Mutating a minibinder against a DUF4367 domain

The target is a DUF4367 domain-containing protein from Actinomycetota.

Target sequence: MVRLLNFAGVRIEQGHPTPARSPQPLPSLRSAALDEARRLAHFRIGVPAQLGVPDDVQLADPGPDGAPRVVSLLYRARAVRLDEFDGQLDWAYLKTQPAPDFQWVQIHDGSGMWLPTAHSVTYVDRQGQPHTETARLAGPTLIWTDGMVTYRLEGFSTLDQAISVALSVG

Starting binder sequence: HIEVLEYHESPKGVIFLKLRGRGKIIDVFYDTYSGEADIIYNNKTYKTKTLKEAIKKIREIIARN

A model of the two together, with the target as the first chain:
């Protein structure tokens, strides 16, 4: 089983593990208005101008003060998903790990990766514990950071489309 | 002139660098054991076998129009 390091609150595996039949939601997942999410989060929530107002904003895994660890913007009947976390990425450590197929990318000044094929994704909490019941299959994904927030974008089949959306996050 | 924006080293001897030169952002992975590097610019990865080649490639990217 190939494993990437804990990365923006997820574990990614491309050895084709069998995800749960009915993936469970992230811990304490709830919908919220975007302005409520912005009041609660300890990081700036980016909205991709190219996609506009999300159909749903979801908050997950709140800390003791109610601040969500994960903010998710959903579009196109959940066909497009942007997850946002405040977290550091250890690219040098990631490079030393057995890795799935991916392409290094840059989004503005930020570093990122494009995962062109289906992979399993599992939520990893603040204590580093994977929540295996959340495991699900994801399609092509763009992951990047702006140095303060880490983004995970699903729903686009080509790198060019995903990059265009990522560049519009503001 | 080349500015180092980020520097990170793993326990396994891989160094990640984010560089800026002439407004260009270049990401570099350097394997201190093998001397090999991956240099990322504008969604392309350039692989080199030595540090000397890596420095040359970085300077070429910075110098291009």
């Amino acid at each position: 089983m190939v494993r990437l390091l804990n990365f923006a609150g997820v574990r990614i595996e491309q050895g084709h593990p069998t995800p749960a039949r009915s993936p469970q939601p992230l811990p304490s997942l709830r919908s919220a208005a975007l302005d409520e999410a912005r009041r609660l989060a300890h990081f700036r929530i980016g909205v991709p101008a190219q996609l506009g107002v999300p159909d749903d904003v979801q908050l997950a895994d709140p800390g003791p003060d109610g601040a969500p660890r994960v903010v998710s913007l959903l579009y196109r009947a959940r066909a497009v998903r942007l997850d946002e976390f405040d977290g550091q990425l250890d690219w040098a450590y990631l490079k030393t790990q057995p890795a799935p197929d991916f392409q290094w990318v840059q989004i503005h000044d930020g570093s990122g990766m494009w995962l062109p094929t289906a992979h399993s994704v599992t939520y990893v909490d603040r204590q580093g514990q994977p929540h295996t019941e959340t495991a699900r299959l994801a399609g092509p994904t763009l992951i990047w950071t702006d140095g303060m927030v880490t983004y995970r974008l699903e729903g686009f089949s080509t790198l060019d489309q995903a990059i265009s959306v990522a560049l519009s996050v503001g | 002139h080349i500015e180092v924006l980020e520097y990170h080293e793993s326990p396994k001897g891989v160094i990640f660098l984010k560089l800026r030169g002439r407004g260009k952002i270049i990401d570099v992975f350097y394997d201190t054991y093998s001397g090999e590097a991956d240099i990322i610019y504008n969604n392309k990865t350039y692989k080199t076998k030595t540090l000397k080649e890596a420095i040359k490639k970085i300077r070429e990217i910075i110098a291009r129009n």

All structures and binding changes here are predictions from a computational model, and none has been measured.

1. Is binding to the target enhanced by the binder's Arg64→Met variant? No, predicted binding is essentially unaltered. Position 64 lies in a loop near the binder's C-terminus, where neither arginine nor methionine keeps a steady contact with the target. The starting design stays.

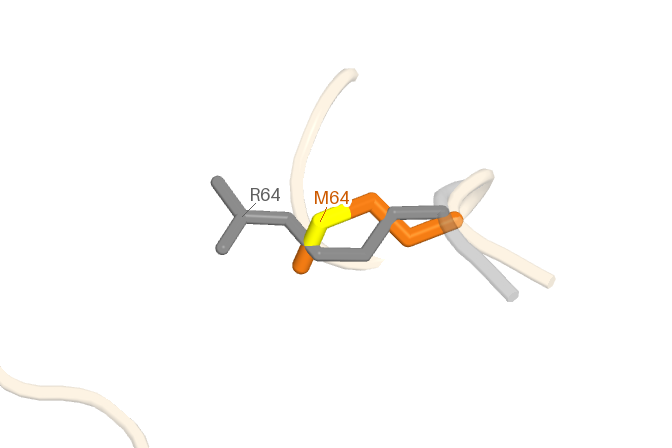
Arg64→Met, with no target residue near enough to draw; in all close-ups the old side chain is gray, the new one orange and target residues blue. Each close-up shows one of several predicted models, with close polar atoms joined by dashes; some don't hold up in repeat predictions, and the text doesn't count them.

2. Up, down, or flat: binding after Asp27→Gln? Down, the model predicts. Asp27, on the binder's third strand, rests against the target's Gln106 and hydrogen-bonds to its Ser111. With glutamine, the binder cannot be placed reliably on the target. The site may need aspartate's short reach, its negative charge, or both, and the mutation is dropped.

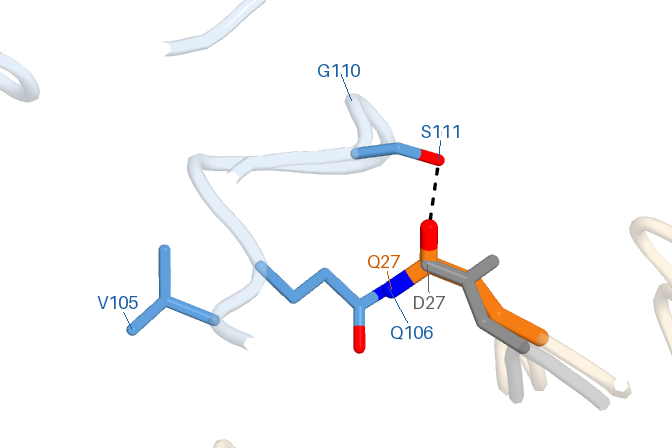
Asp27→Gln with the target's Val105, Gln106, Gly110 and Ser111.

3. Is it true that Phe29→Leu would leave binding unaffected? No, predicted binding rises. Phe29, also on the third strand, lies against the target's Trp91, Lys95 and Trp104, and leucine keeps the contacts with both tryptophans. Elsewhere, the binder's His8 gains a hydrogen bond to the target's Asp90, while the binder's Phe16 loses touch with the target's Ala92. A smaller hydrophobic side chain may settle more easily here. This becomes the best design so far.

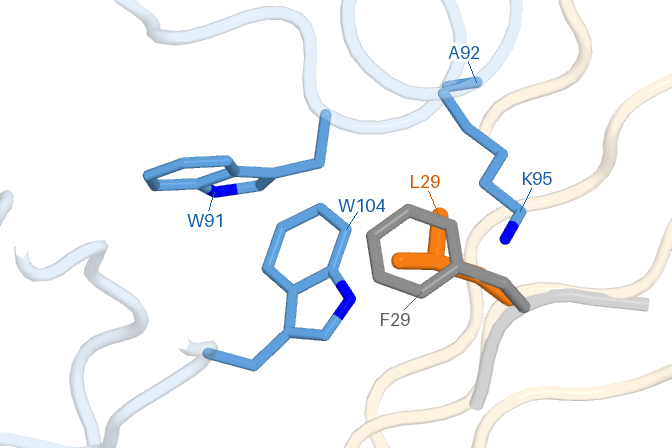
Phe29→Leu with the target's Trp91, Ala92, Lys95 and Trp104.

4. Does Lys18→Leu weaken or strengthen binding? It weakens predicted binding sharply. From the binder's second strand, Lys18 hydrogen-bonds to the target's Ser111 and to the backbone of its Asp109. Leucine has no polar tip to make these bonds, which probably explains why the model finds no convincing arrangement for the complex. Lys18 stays.

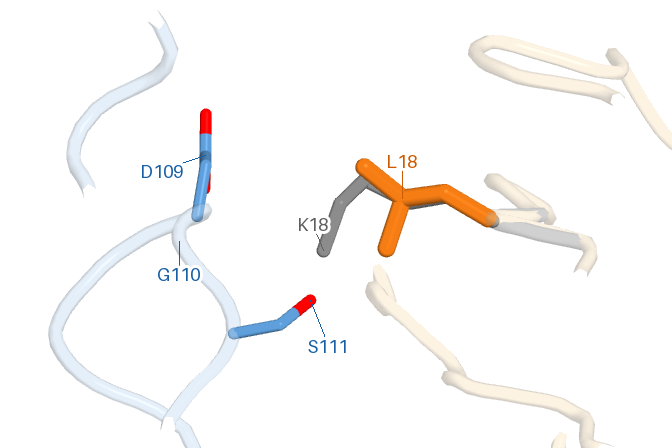
Lys18→Leu, laid onto the earlier design's pose, with the target's Asp109, Gly110 and Ser111.

5. Does the Asn42→His/Asn43→Ser variant enhance binding? Yes, the model predicts that it does. In this binder loop, Asn42 bonds through its backbone to the target's Gln106, and His42 keeps that link while adding a backbone-to-backbone hydrogen bond. Asn43 touches the target's Val105 and bonds to the Gln106 backbone, whereas Ser43 uses its own backbone to bond to the target's Gln103.

The binder's Ile40 also shifts its packing from the target's Gln106 to Val105, and the binder's Asp27 comes to rest against Gln106. The loop may now fit the target's strand better, though neither mutation can be credited alone. Both are carried forward.

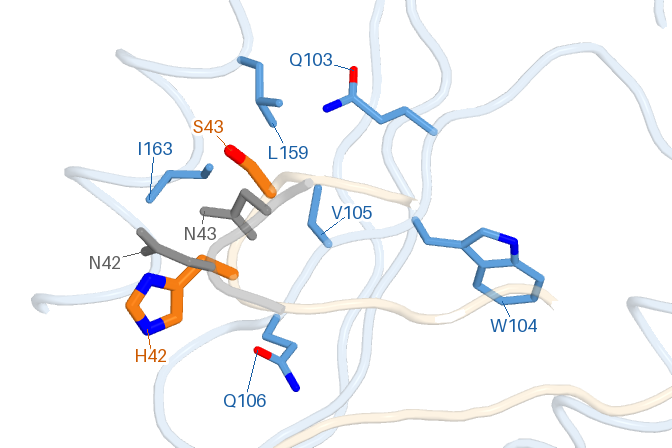
Asn42→His/Asn43→Ser with the target's Gln103, Trp104, Val105 and Gln106.

6. After Glu9→Phe, is binding up, down, or flat? Far down, by prediction. Neither side chain at this first-strand position makes a lasting contact with the target, although the binder's neighboring His8 loses its hydrogen bond to the target's Asp90. The contacts do little to explain so large a fall. Glu9 stays.

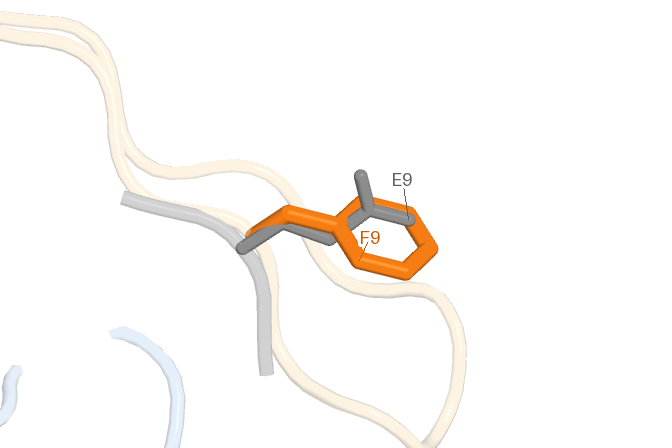
Glu9→Phe, with no target residue near enough to draw.

7. Is it true that Arg64→Met, now made in the best design so far, would leave binding unaffected? Yes, computed binding is essentially the same. As before, neither residue engages the target steadily, so the charge at this position seems to matter little. The mutation is not kept.

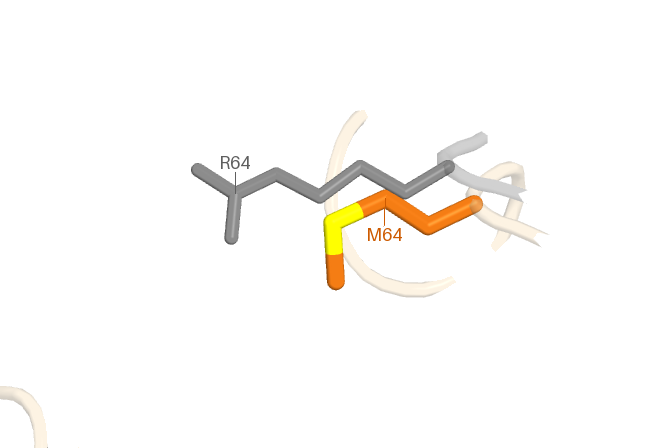
Arg64→Met, with no target residue within drawing range.

8. Does Lys18→Ala weaken or strengthen binding? It greatly weakens predicted binding. Alanine cannot supply lysine's hydrogen bonds to the target's Asp109 backbone and Ser111, and the binder's placement again becomes uncertain. Since both a small and a larger nonpolar residue fare badly, the likely cause is the missing charged amino group. Lys18 is retained.

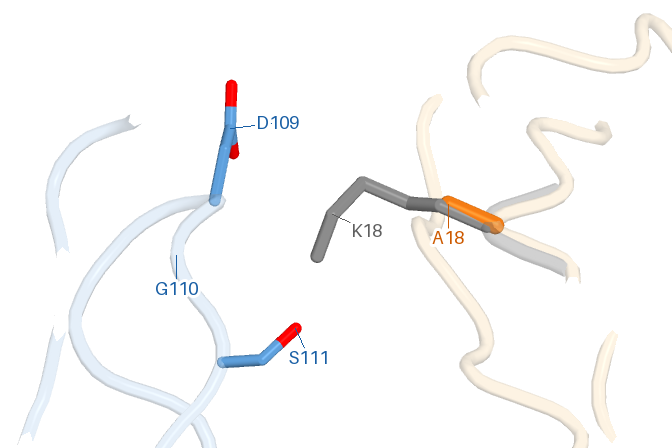
Lys18→Ala, laid onto the earlier design's pose, with the target's Asp109, Gly110 and Ser111.

9. Is binding enhanced by Ile26→Pro? No, it is predicted to be much diminished. Ile26 only grazes the target's Gln106, yet with proline no dependable model of the complex emerges. Proline lacks a backbone NH and fits poorly within strands, so it may distort the third strand, which presents the binder's Ile25 and Asp27 to the target. The variant is set aside.

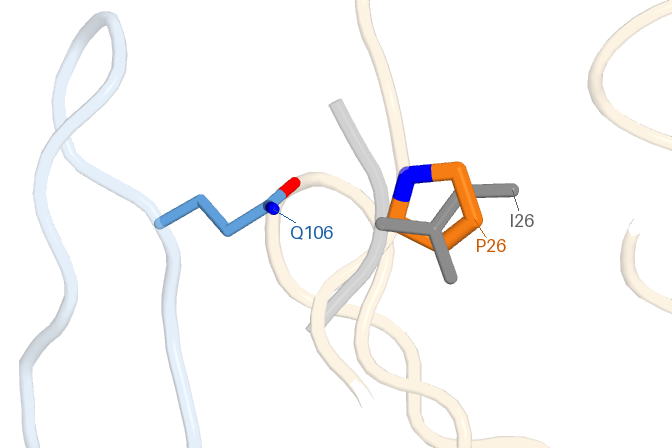
Ile26→Pro with the target's Gln106.

10. Up, down, or flat: binding after Ser10→Asn? Flat, in the model. Ser10, on the first strand, sits against the target's Ala92, and asparagine keeps that contact while adding a hydrogen bond to the Ala92 backbone. Meanwhile the binder's His8 loses its bond to the target's Asp90, so gain and loss may cancel. Ser10 stays.

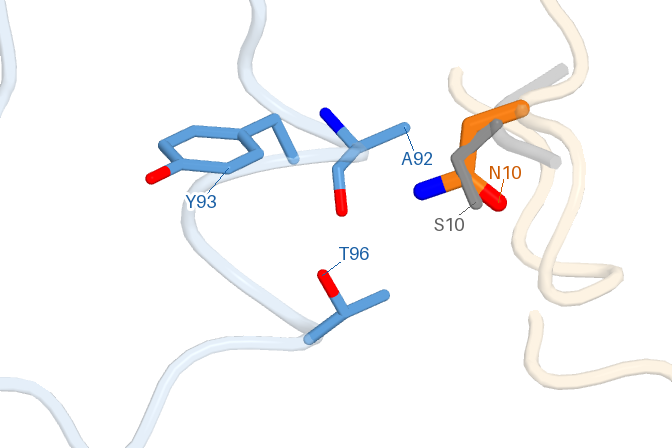
Ser10→Asn with the target's Ala92, Tyr93 and Thr96.

11. Would Val14→Tyr leave binding unaffected? No, predicted binding drops steeply. Val14, on the second strand, nestles against the target's Ala92, Lys95 and Thr96. Tyrosine meets the target's Leu94 and Lys95 instead, and the binder shifts, bringing its His8 against the target's Trp91 and its Pro11 against the target's Ala92.

The shift costs the binder's His8 and Asp27 their hydrogen bonds to the target's Asp90 and Gln106, respectively, and parts the binder's Leu29 from Trp91. The ring appears too large for this spot, and valine is kept.

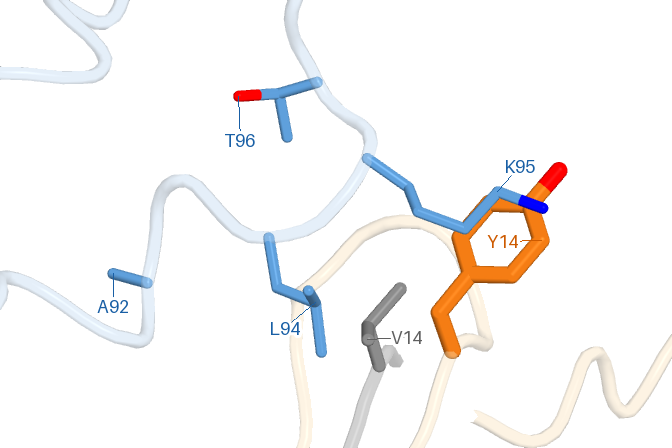
Val14→Tyr with the target's Ala92, Leu94, Lys95 and Thr96.

12. Does Asp27→His weaken or strengthen binding? It weakens it considerably, the model predicts. Aspartate now hydrogen-bonds to the target's Gln106 and Ser111. Histidine keeps the Ser111 bond, trades the Gln106 bond for one to the target's Asp109 backbone, and presses against the target's Gln106, Gly110 and Ser111.

The binder's Lys18, however, loses its own bond to Ser111, and easing a like-charge approach between the binder's Lys47 and the target's Lys95 evidently does not compensate. As with glutamine, a larger side chain without the negative charge seems ill suited here. Asp27 stays.

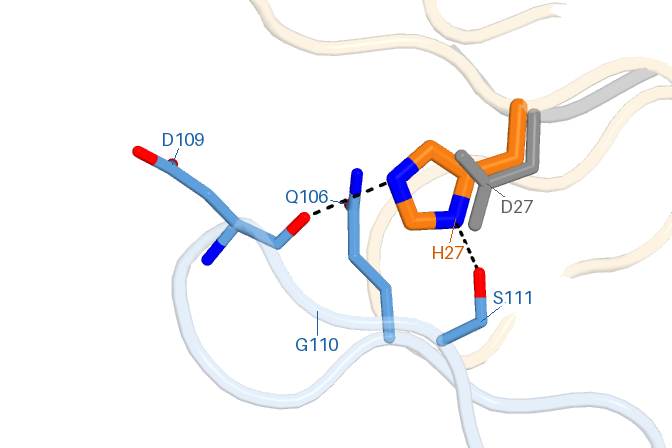
Asp27→His with the target's Gln106, Asp109, Gly110 and Ser111.

13. Is binding enhanced by the His8→Gln variant? Yes, predicted binding is enhanced. His8, on the first strand, hydrogen-bonds to the target's Asp90. Glutamine lies against Asp90 and bonds to the backbone of the target's Leu89, Trp91 and Ala92, while the binder's Phe16 regains contact with Ala92. A flexible amide can both donate and accept hydrogen bonds, which probably suits the exposed backbone where the target's loop turns into a helix. This is now the best design so far.

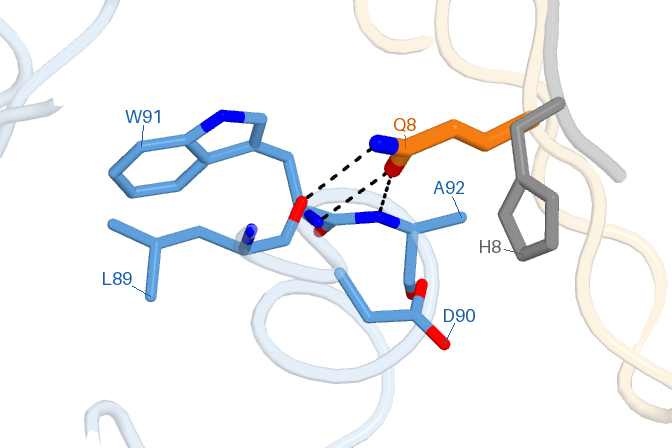
His8→Gln with the target's Leu89, Asp90, Trp91 and Ala92.

14. Is binding up, down, or flat after Ile26→Phe? Down, according to the model. Both side chains merely brush the target's Gln106, but the binder's adjacent Asp27 loses its hydrogen bond to that residue. Taken with the proline variant, this suggests that Ile26 helps hold the third strand in shape. It is retained.

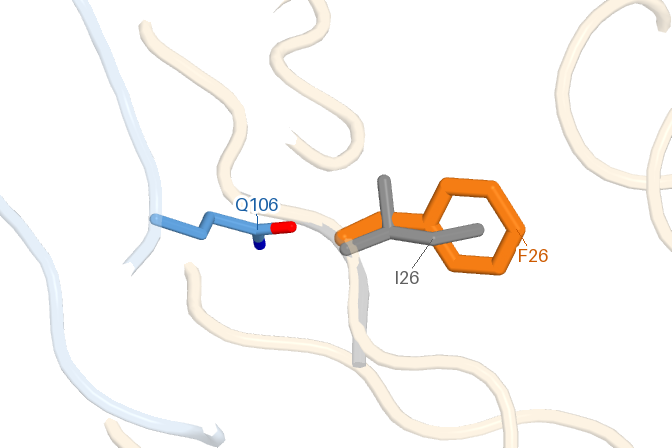
Ile26→Phe with the target's Gln106.

15. Is it true that Leu29→Phe/Ser43→Asn would leave binding unaffected? No, computed binding drops. Leu29 now touches the target's Lys95 and Trp104, and phenylalanine adds its Trp91. Asn43 gives up serine's backbone bond to the target's Gln103 for only glancing contacts with Gln103, Val105, Gln106 and Ile163.

The binder's Ile40 regains the target's Gln106, while the binder's Val14 loses the target's Ala92. The result agrees with the earlier preference for Leu29, but the loss cannot be divided between the mutations. Neither is kept.

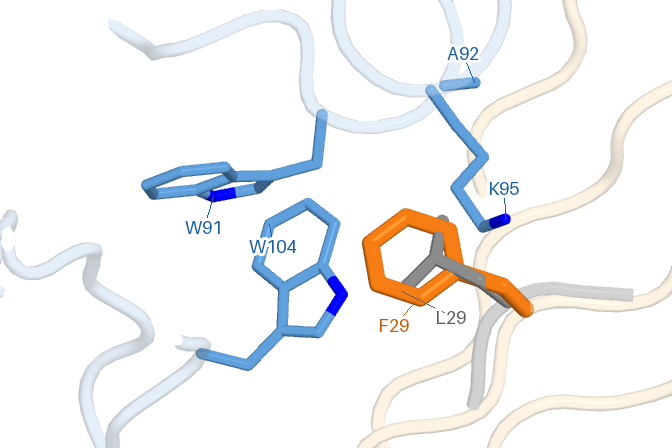
Leu29→Phe with the target's Trp91, Ala92, Lys95 and Trp104.

16. Does Val14→Ala weaken or strengthen binding? It weakens predicted binding. Alanine still touches the target's Ala92 and Lys95 but no longer reaches its Thr96. The binder's Asp38 gains contact with the target's Trp104, and the binder's Lys47 moves clear of the target's Lys95, without making up the difference. Alanine seems to underfill the space that tyrosine overfills, so Val14 stays.

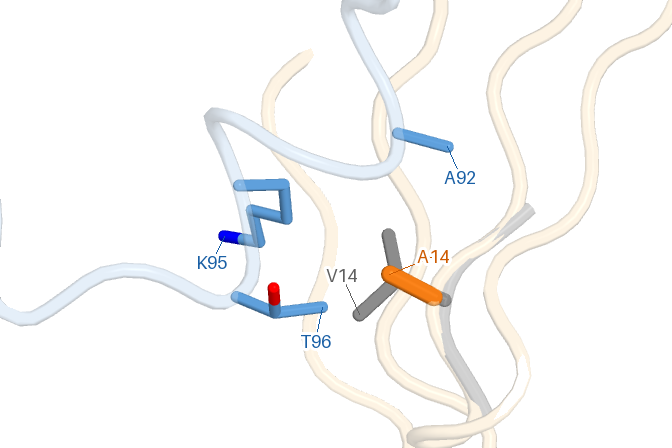
Val14→Ala with the target's Ala92, Lys95 and Thr96.

The best design overall is variant 13, which carries His8→Gln/Phe29→Leu/Asn42→His/Asn43→Ser. Its interface is modelled with confidence, and its predicted binding is far better than that of the starting design.

Final binder sequence: HIEVLEYQESPKGVIFLKLRGRGKIIDVLYDTYSGEADIIYHSKTYKTKTLKEAIKKIREIIARN

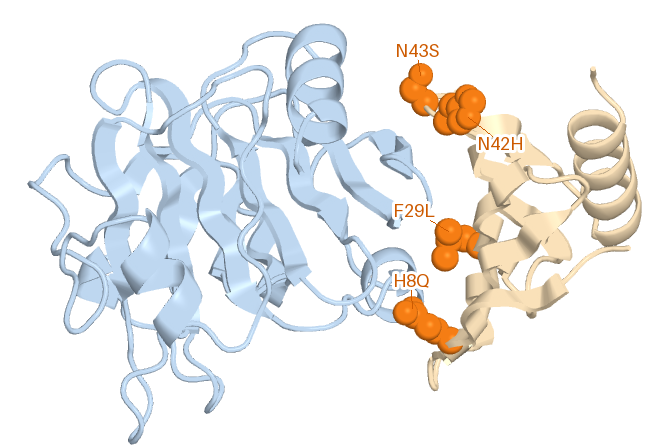
The whole final complex, with the target pale blue, the binder pale orange and side chains that differ from the start as orange spheres.

Against the target's helix and nearby Trp104, the predictions favor well-sized hydrophobic side chains on the binder: valine at 14 and leucine at 29, alongside Phe16 and Ile40, which were never varied. They also favor precisely placed polar groups. These are glutamine at 8 for the target's Leu89 to Ala92 backbone, lysine at 18 for its Asp109 backbone and Ser111, and aspartate at 27 for its Gln106 and Ser111. The binder's His42 and Ser43, favored as a pair, meet the target's Gln106 and Gln103 through backbone bonds. The binder's Asp38 forms a salt bridge with the target's Lys95, though its importance is untested.

The predictions argue against nonpolar replacements for the binder's Lys18, larger neutral residues at 27, and a side chain much larger or smaller than valine at 14. They also favor keeping the binder's Glu9 and Ile26, where the replacements tried lower computed binding even though these positions have little or no direct contact with the target.